Side-chain substitutions in a minibinder against a DUF2812 protein

The target is a DUF2812 domain-containing protein from Bacillaceae: MIERKKIRKWFWAWDDQKEEVWLQKMAQEGWILEDYRWFKYTFKAATPSKMVYRLDHQMGFPDRSYFDLFDMDGWHLVSSFGGWYYFCKEDDGTDKLEIFTDVQSRAAKYIRLSNYLLFVLAMYGLSLWPSVLMSSNGLPIWAEGSIAAPITILSIFGIYMLRRKAKKLKELVI

The starting design is an 82-residue minibinder: MSPDYRDLLASFRRAYEAVAEASAGEGLSDAKIAFLASLILLLALLAGMDFGSPEDERKYRAIKRESDKANPEFRSPDDADN

Predicted complex (target, then binder):
Amino acid sequence: MIERKKIRKWFWAWDDQKEEVWLQKMAQEGWILEDYRWFKYTFKAATPSKMVYRLDHQMGFPDRSYFDLFDMDGWHLVSSFGGWYYFCKEDDGTDKLEIFTDVQSRAAKYIRLSNYLLFVLAMYGLSLWPSVLMSSNGLPIWAEGSIAAPITILSIFGIYMLRRKAKKLKELVI
Amino acid sequence: MSPDYRDLLASFRRAYEAVAEASAGEGLSDAKIAFLASLILLLALLAGMDFGSPEDERKYRAIKRESDKANPEFRSPDDADN
């Protein structure tokens, strides 16, 4: 019988590197990620190993070629949730060239995610004027504002954090 | 339109339909439904929440099974029983 361990932990979209480091630490302690759902990580007991994790986000379900590209680079698909795909591979000592490519790919991911947030904020902003003009329906305006304001602030903060991380990564390449 | 923004719009459409169905008795305008759907999608992007279709989940599981078959050390016992 394979022993399993369940841990509840929270990471935001801009905390992907912290999550990768944590998953690597768990693997070094003999716990390999088996599944992730709703902020609950399921680990299976295994021989302690040096694993490198890569988290990538795709809007919608990607073509088979996306998965094939990761497989060709030696990445194994572990789990998926919320448009996030979890890949791992063993640390084999050829990382210097892949580290440079990983930095460029990671910076592009942060920009892409920030652009998705901006796009949805635009849709939200376009729907705000008609919502206010038709205020006689549903929830009071102050109740809508109380729900919308924290989410809007968090989204703006998320865009800032993602773009800041992308800028810092591009500076490391120069 | 780029394919990734098309898929973002599809996710928004799914959120819109979910809000419309949940609020069918409330008389909400299309604008209020769109506004709420936009908020839900913002949360999904920020926190990694899933609004994918059941068909996409089936496609993912098929690819996951194939990948695990090639690498038995990562295969889940629950997947192996199916």

All structures and binding effects here are computed predictions, and experiments could show something different.

The site has three parts. Binder helix 1 lies against target Met59, Tyr116, Phe119 and Met123. Helix 2 follows a hydrophobic surface from target Tyr124 and Ile151 to an aromatic cluster of Trp10, Trp12 and Phe39. Helix 3 covers target Phe61 and Leu77 and makes polar contacts with the target's Arg37, Arg64 and His76. Each step alters the current lead, the best design so far, and is compared with it.

Step 1, Leu46→Phe/Met49→Tyr, is predicted to weaken binding sharply. In the starting design, binder Leu46 sits among target Trp12, Trp14, Leu117, Leu154 and Ser155, with a backbone hydrogen bond to target Ala13. Binder Met49, in the following loop, rests on target Trp38. The variant cannot be placed reliably on the target, so its contacts are unknown. A rigid ring may crowd the space that leucine fills, but either substitution could be responsible, and both are dropped.

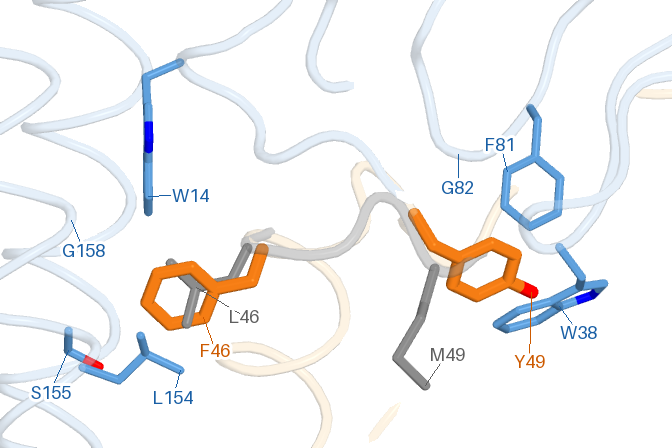
Leu46→Phe/Met49→Tyr near target Trp14, Trp38, Phe81 and Leu154, with old side chains in gray, new ones in orange and target residues in blue. Dashes in these pictures mark polar contacts in a single prediction; the text follows the consensus of the predictions, so the two can differ.

Step 2, Leu8→Tyr, weakens predicted binding. From helix 1, the leucine touches target Met59, Tyr116, Phe119 and Val120, while tyrosine trades Val120 for Asn115. Target Tyr116 also changes partners, losing binder Asp4 and Tyr5 and forming hydrogen bonds with binder Ser11 and Asp50. These new bonds apparently do not repay the lost contacts, and leucine stays.

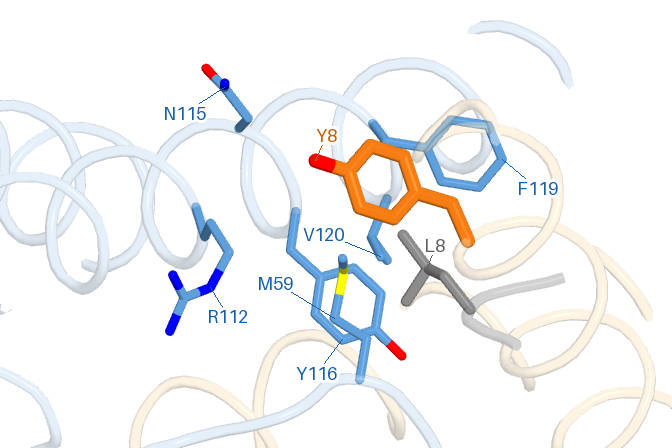
Leu8→Tyr with target Met59, Asn115, Tyr116, Phe119 and Val120.

In step 3, Leu8→Met is also predicted to weaken binding. Methionine likewise exchanges target Val120 for Asn115, and target Tyr116 again leaves binder Asp4 and Tyr5 for Ser11. New hydrogen bonds from binder Lys32 to target Ser131 and from the backbone of binder Phe35 to target Ser127 do not rescue it. Since methionine is hydrophobic too, leucine's branched shape probably matters. The starting design remains the current lead.

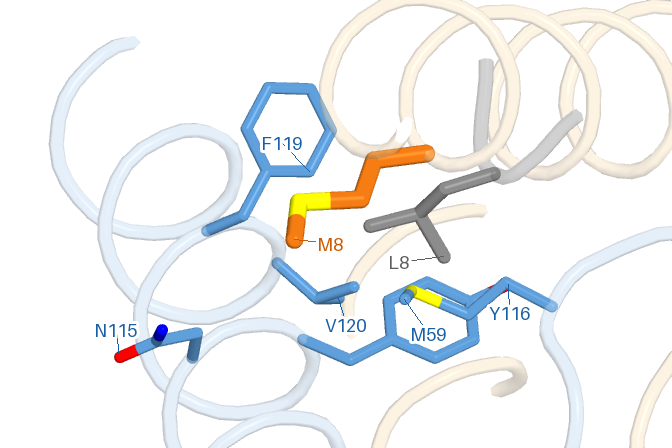
Leu8→Met among target Met59, Asn115, Tyr116, Phe119 and Val120.

Step 4, Lys32→Trp/Ile63→Gln, leaves predicted binding about the same. In helix 2, tryptophan stays against target Asn137 and Glu144 but gives up lysine's hydrogen bond and salt bridge to them. In helix 3, glutamine keeps target Phe67 and trades Phe61 and Arg64 for Leu77. Binder Leu43 also loses target Ile151. The original contacts may be dispensable, or the changes may offset each other. Neither is kept.

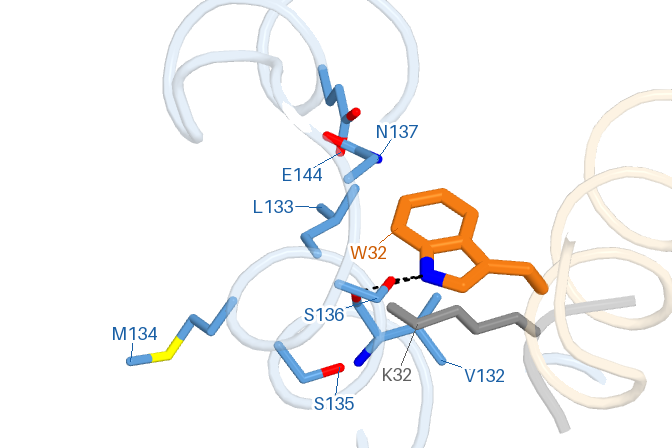
Lys32→Trp beside target Met134, Asn137 and Glu144.

Step 5, Leu39→Gly, is predicted to strengthen binding. The leucine, in the middle of helix 2, lies against target Tyr124, Ala148 and Ile151, whereas glycine only grazes Tyr124 and Ile151. The contacts do not explain the gain, and glycine usually destabilizes a helix. Possibly the loss of bulk lets the helix settle more comfortably on the target. This variant becomes the current lead.

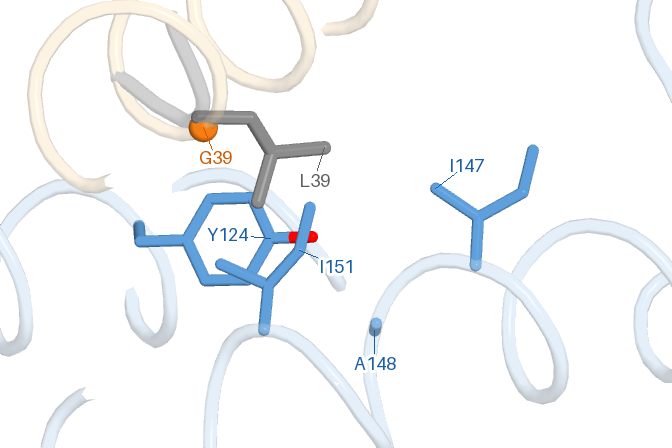
Leu39→Gly facing target Tyr124, Ile147, Ala148 and Ile151.

With Asp4→Phe/Ser29→Tyr in step 6, binding is predicted to weaken greatly. Binder Asp4 forms a hydrogen bond with target Tyr116, which phenylalanine's side chain cannot make, and binder Ser29 brushes target Met134 from a loop. No trustworthy bound arrangement emerges for the variant, so the missing bond and the added bulk are only possible causes. The pair is discarded.

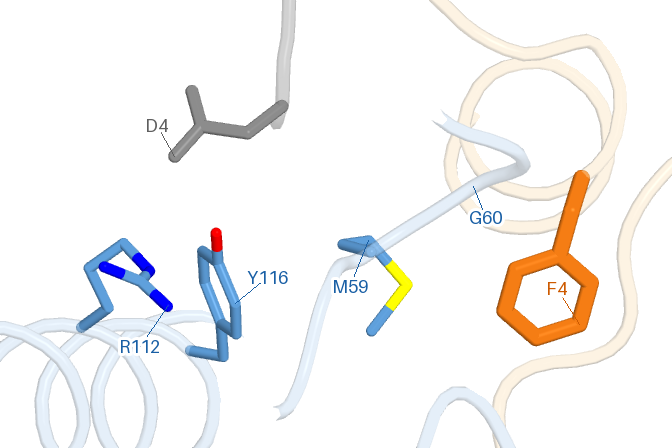
Asp4→Phe, overlaid on the earlier design's pose, near target Met59, Gly60, Arg112 and Tyr116.

Step 7, Gly52→Arg, has little effect on predicted binding. This loop glycine has no lasting contact with the target. Arginine reaches target Ser80 with a hydrogen bond, and binder Leu45 picks up target Met59. A bond from a long, flexible side chain may earn little because it competes with water and restricts motion. Glycine stays.

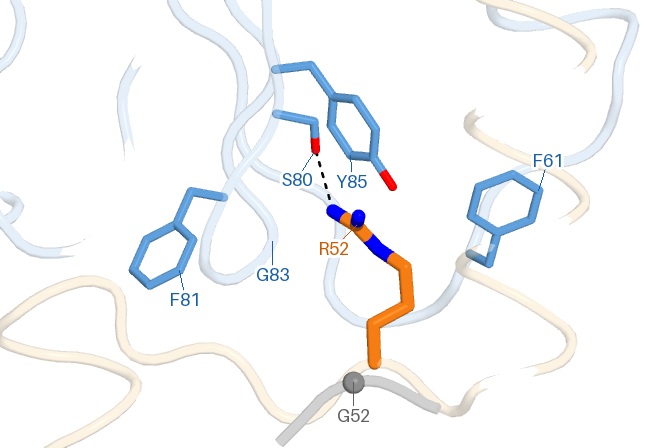
Gly52→Arg near target Phe61, Ser80, Phe81 and Tyr85.

In step 8, Arg61→Lys is predicted to be neutral. Binder Arg61, in helix 3, sits close to another positive charge, target Arg37, while lysine makes no consistent contact. The repulsion may be mild to begin with, and lysine is still positive. The current lead is unchanged.

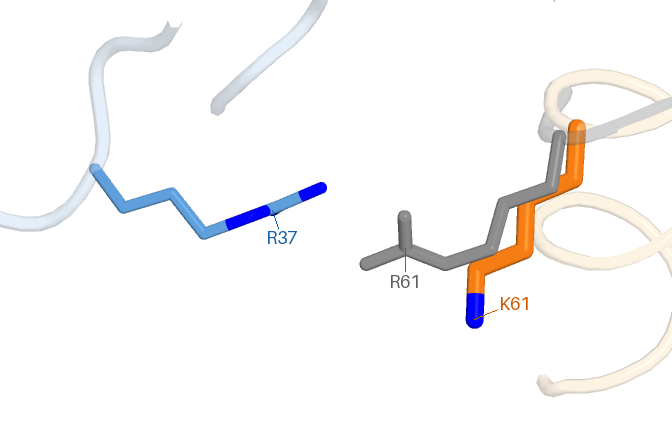
Arg61→Lys with target Arg37.

Step 9, Tyr60→Val, leaves modelled binding much as it was. This helix 3 tyrosine contacts target Phe61, Leu77, Ser79 and Ser80 and donates a hydrogen bond to the Ser80 backbone. Valine touches only target Phe61 and Tyr85, and binder Asp50 loses target Gly82. A smaller hydrophobic group seems sufficient, but it offers no advantage and is not kept.

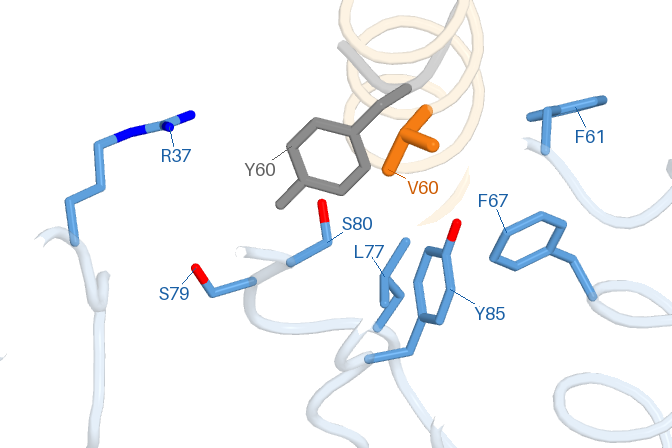
Tyr60→Val among target Phe61, Leu77, Ser79, Ser80 and Tyr85.

Step 10 applies Leu8→Tyr to the lead carrying Gly39, and is predicted to weaken binding. Tyrosine again swaps target Val120 for Asn115, and target Tyr116 shifts from binder Asp4 and Tyr5 to Ser11. A new backbone hydrogen bond between binder Asp50 and target Gly82 does not compensate. The preference for leucine appears to hold with either residue at binder position 39, and Leu8 is retained.

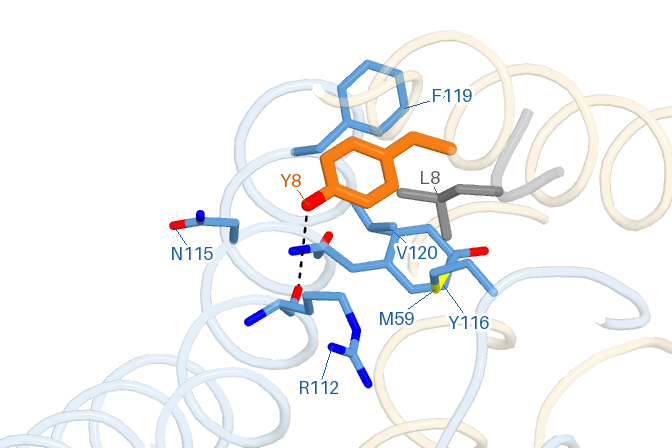
Leu8→Tyr beside target Met59, Asn115, Tyr116, Phe119 and Val120.

In step 11, Leu45→Met strengthens predicted binding. Both side chains lie against target Tyr116 and Leu117 from helix 2, and the only other change is that binder Pro77 leaves target Arg4. The contacts therefore give no clear reason, though flexible methionine may fit the same surface more closely. Met45 joins Gly39 in the current lead. The contrast with step 3 shows how much the same exchange depends on its surroundings.

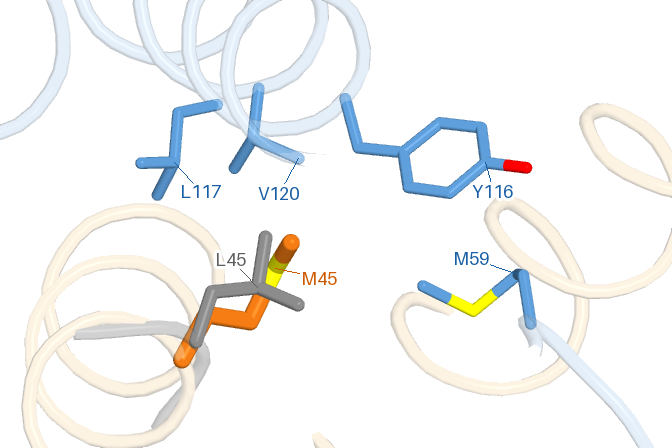
Leu45→Met with target Met59, Tyr116, Leu117 and Val120.

Step 12, Asp4→Leu/Asn71→Lys, is expected to weaken binding. Binder Asn71, in the loop after helix 3, hardly reaches the target, whereas lysine forms a salt bridge with target Asp71, bonds to the backbone of target Trp75 and rests on target His76. Binder Leu4 still touches target Tyr116 but lacks aspartate's hydrogen bond. Together with step 6, this suggests that the bond matters, although Asp4 is not changed alone in either. Both substitutions are dropped.

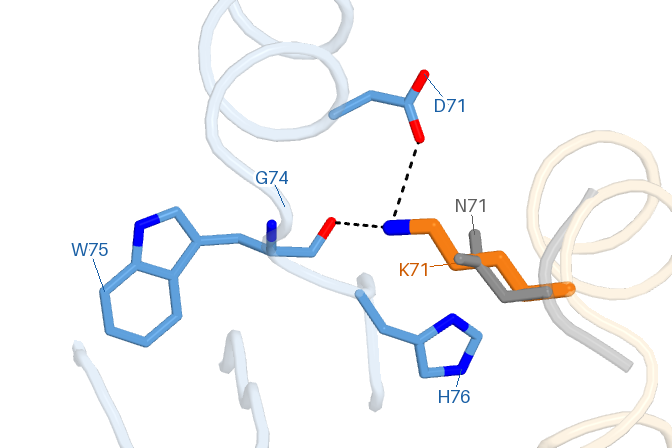
Asn71→Lys near target Asp71, Trp75 and His76.

Step 13, Ser67→Val, makes no clear difference to predicted binding. In helix 3, serine's hydrogen bond to target His76 gives way to nonpolar contact, and binder Asp68 loses its own bond to that histidine. These bonds may be worth little, or the new packing may replace them. Serine stays.

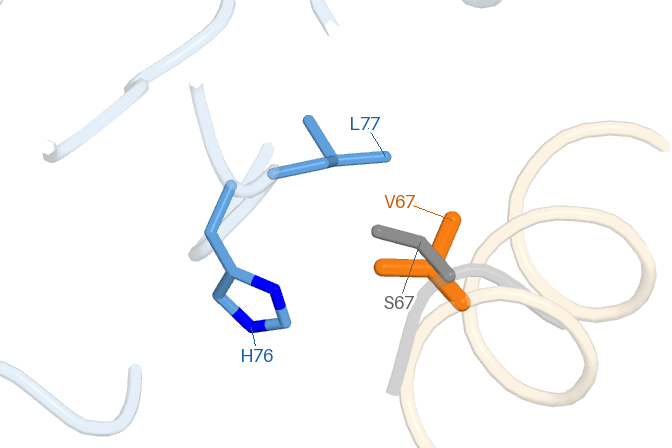
Ser67→Val beside target His76 and Leu77.

Step 14, Asp7→Ala/Ala47→Leu, is predicted to strengthen binding. In helix 1, Ala7 keeps target Met59 and lets go of Gly60. At the end of helix 2, Leu47 retains alanine's contacts with target Trp10 and Phe39 and adds Trp12. Binder Ser29 also settles against target Met134. Fuller packing in the aromatic cluster is a plausible cause, but alanine also favors a helix and removes a charge beside a nonpolar residue. The credit cannot be divided, and both enter the current lead.

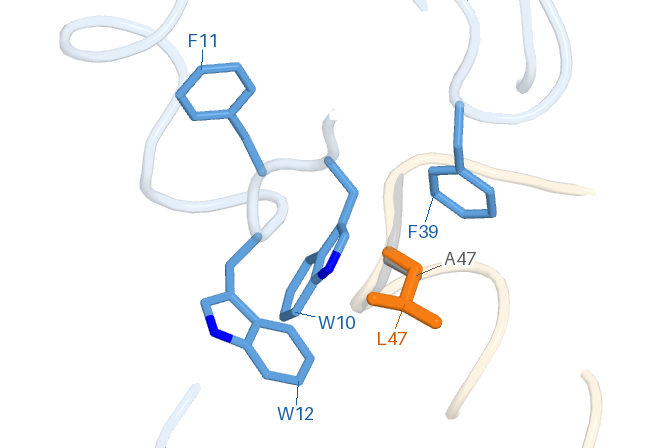
Ala47→Leu with target Trp10, Phe11, Trp12 and Phe39.

After Ala31→Phe in step 15, predicted binding is about level. Near the start of helix 2, alanine touches only target Pro130. The ring extends to target Ser131 and Met134, but binder Ser29 loses Met134, so one contact may simply replace another. The substitution is not carried forward.

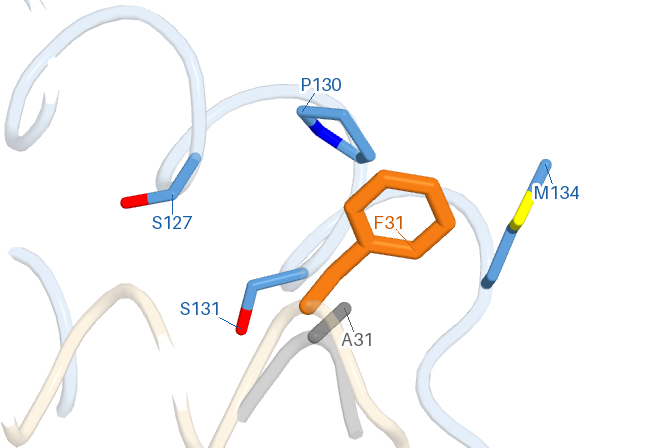
Ala31→Phe near target Ser127, Pro130, Ser131 and Met134.

Step 16, Ile63→Tyr, is predicted neither to strengthen nor to weaken binding. Tyrosine keeps target Arg64 and Phe67 and exchanges Phe61 for Leu77. Binder Ser29 loses target Met134, and binder Ser67 its bond to target His76. As in step 4, this position seems tolerant, and isoleucine remains.

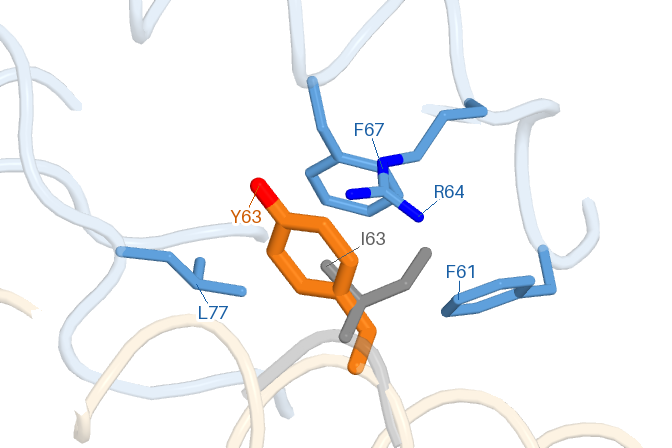
Ile63→Tyr among target Phe61, Arg64, Phe67 and Leu77.

Step 17 makes Ser67→Val in the current lead, with essentially unchanged predicted binding. This time valine only skims target Leu77, and the hydrogen bonds from binder positions 67 and 68 to target His76 are again lost. With almost no packing to replace them, those bonds probably contribute little. The current lead stands.

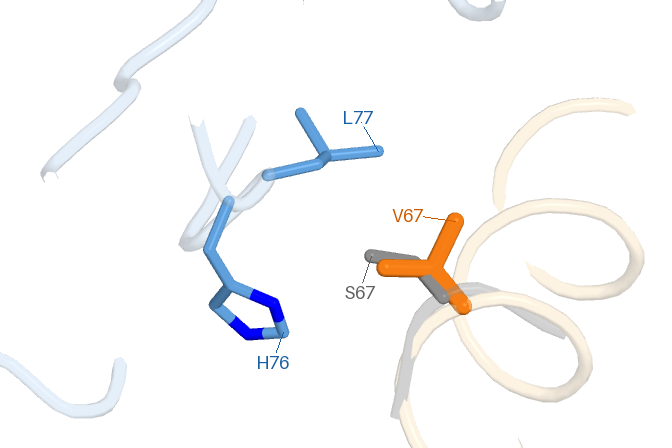
Ser67→Val with target His76 and Leu77.

The best design carries Asp7→Ala/Leu39→Gly/Leu45→Met/Ala47→Leu. Its interface is modelled with confidence, and it is predicted to bind far more strongly than the start. Its sequence is: MSPDYRALLASFRRAYEAVAEASAGEGLSDAKIAFLASGILLLAMLLGMDFGSPEDERKYRAIKRESDKANPEFRSPDDADN

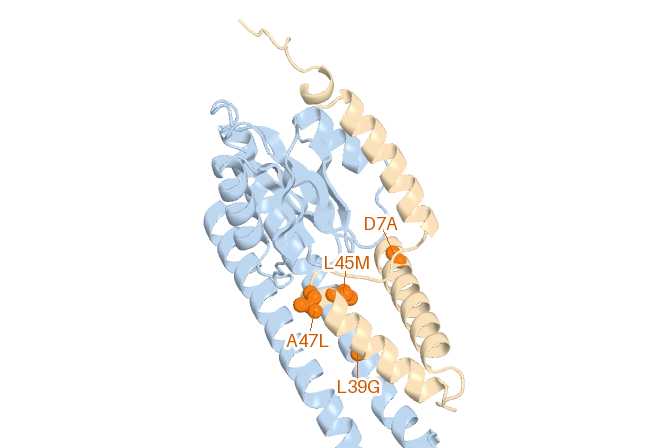
The whole final complex, with the target in pale blue, the binder in pale orange and the side chains that differ from the start as orange spheres.

The predictions favor a binder whose helix 2 supplies hydrophobic side chains of well-matched size. Binder Phe35 and Leu42, untested here, cover the surface around target Tyr124. Between them, position 39 does better with glycine than leucine. Methionine is favored at 45, against target Tyr116 and Leu117, and leucines at 46 and 47 meet the target's aromatic cluster, with Leu47 supported only in company with Ala7. On helix 1, the predictions favor leucine at 8, reaching target Val120, and probably a hydrogen-bonding aspartate at 4 for target Tyr116.

They disfavor tyrosine or methionine at binder position 8, aromatic pairs at 46 and 49 or at 4 and 29, and Leu4 combined with Lys71. The substitutions tried in helix 3 and at positions 31, 32 and 52 leave predicted binding about the same, which suggests that this target rewards a close fit along the first two helices more than extra polar contacts around the edge.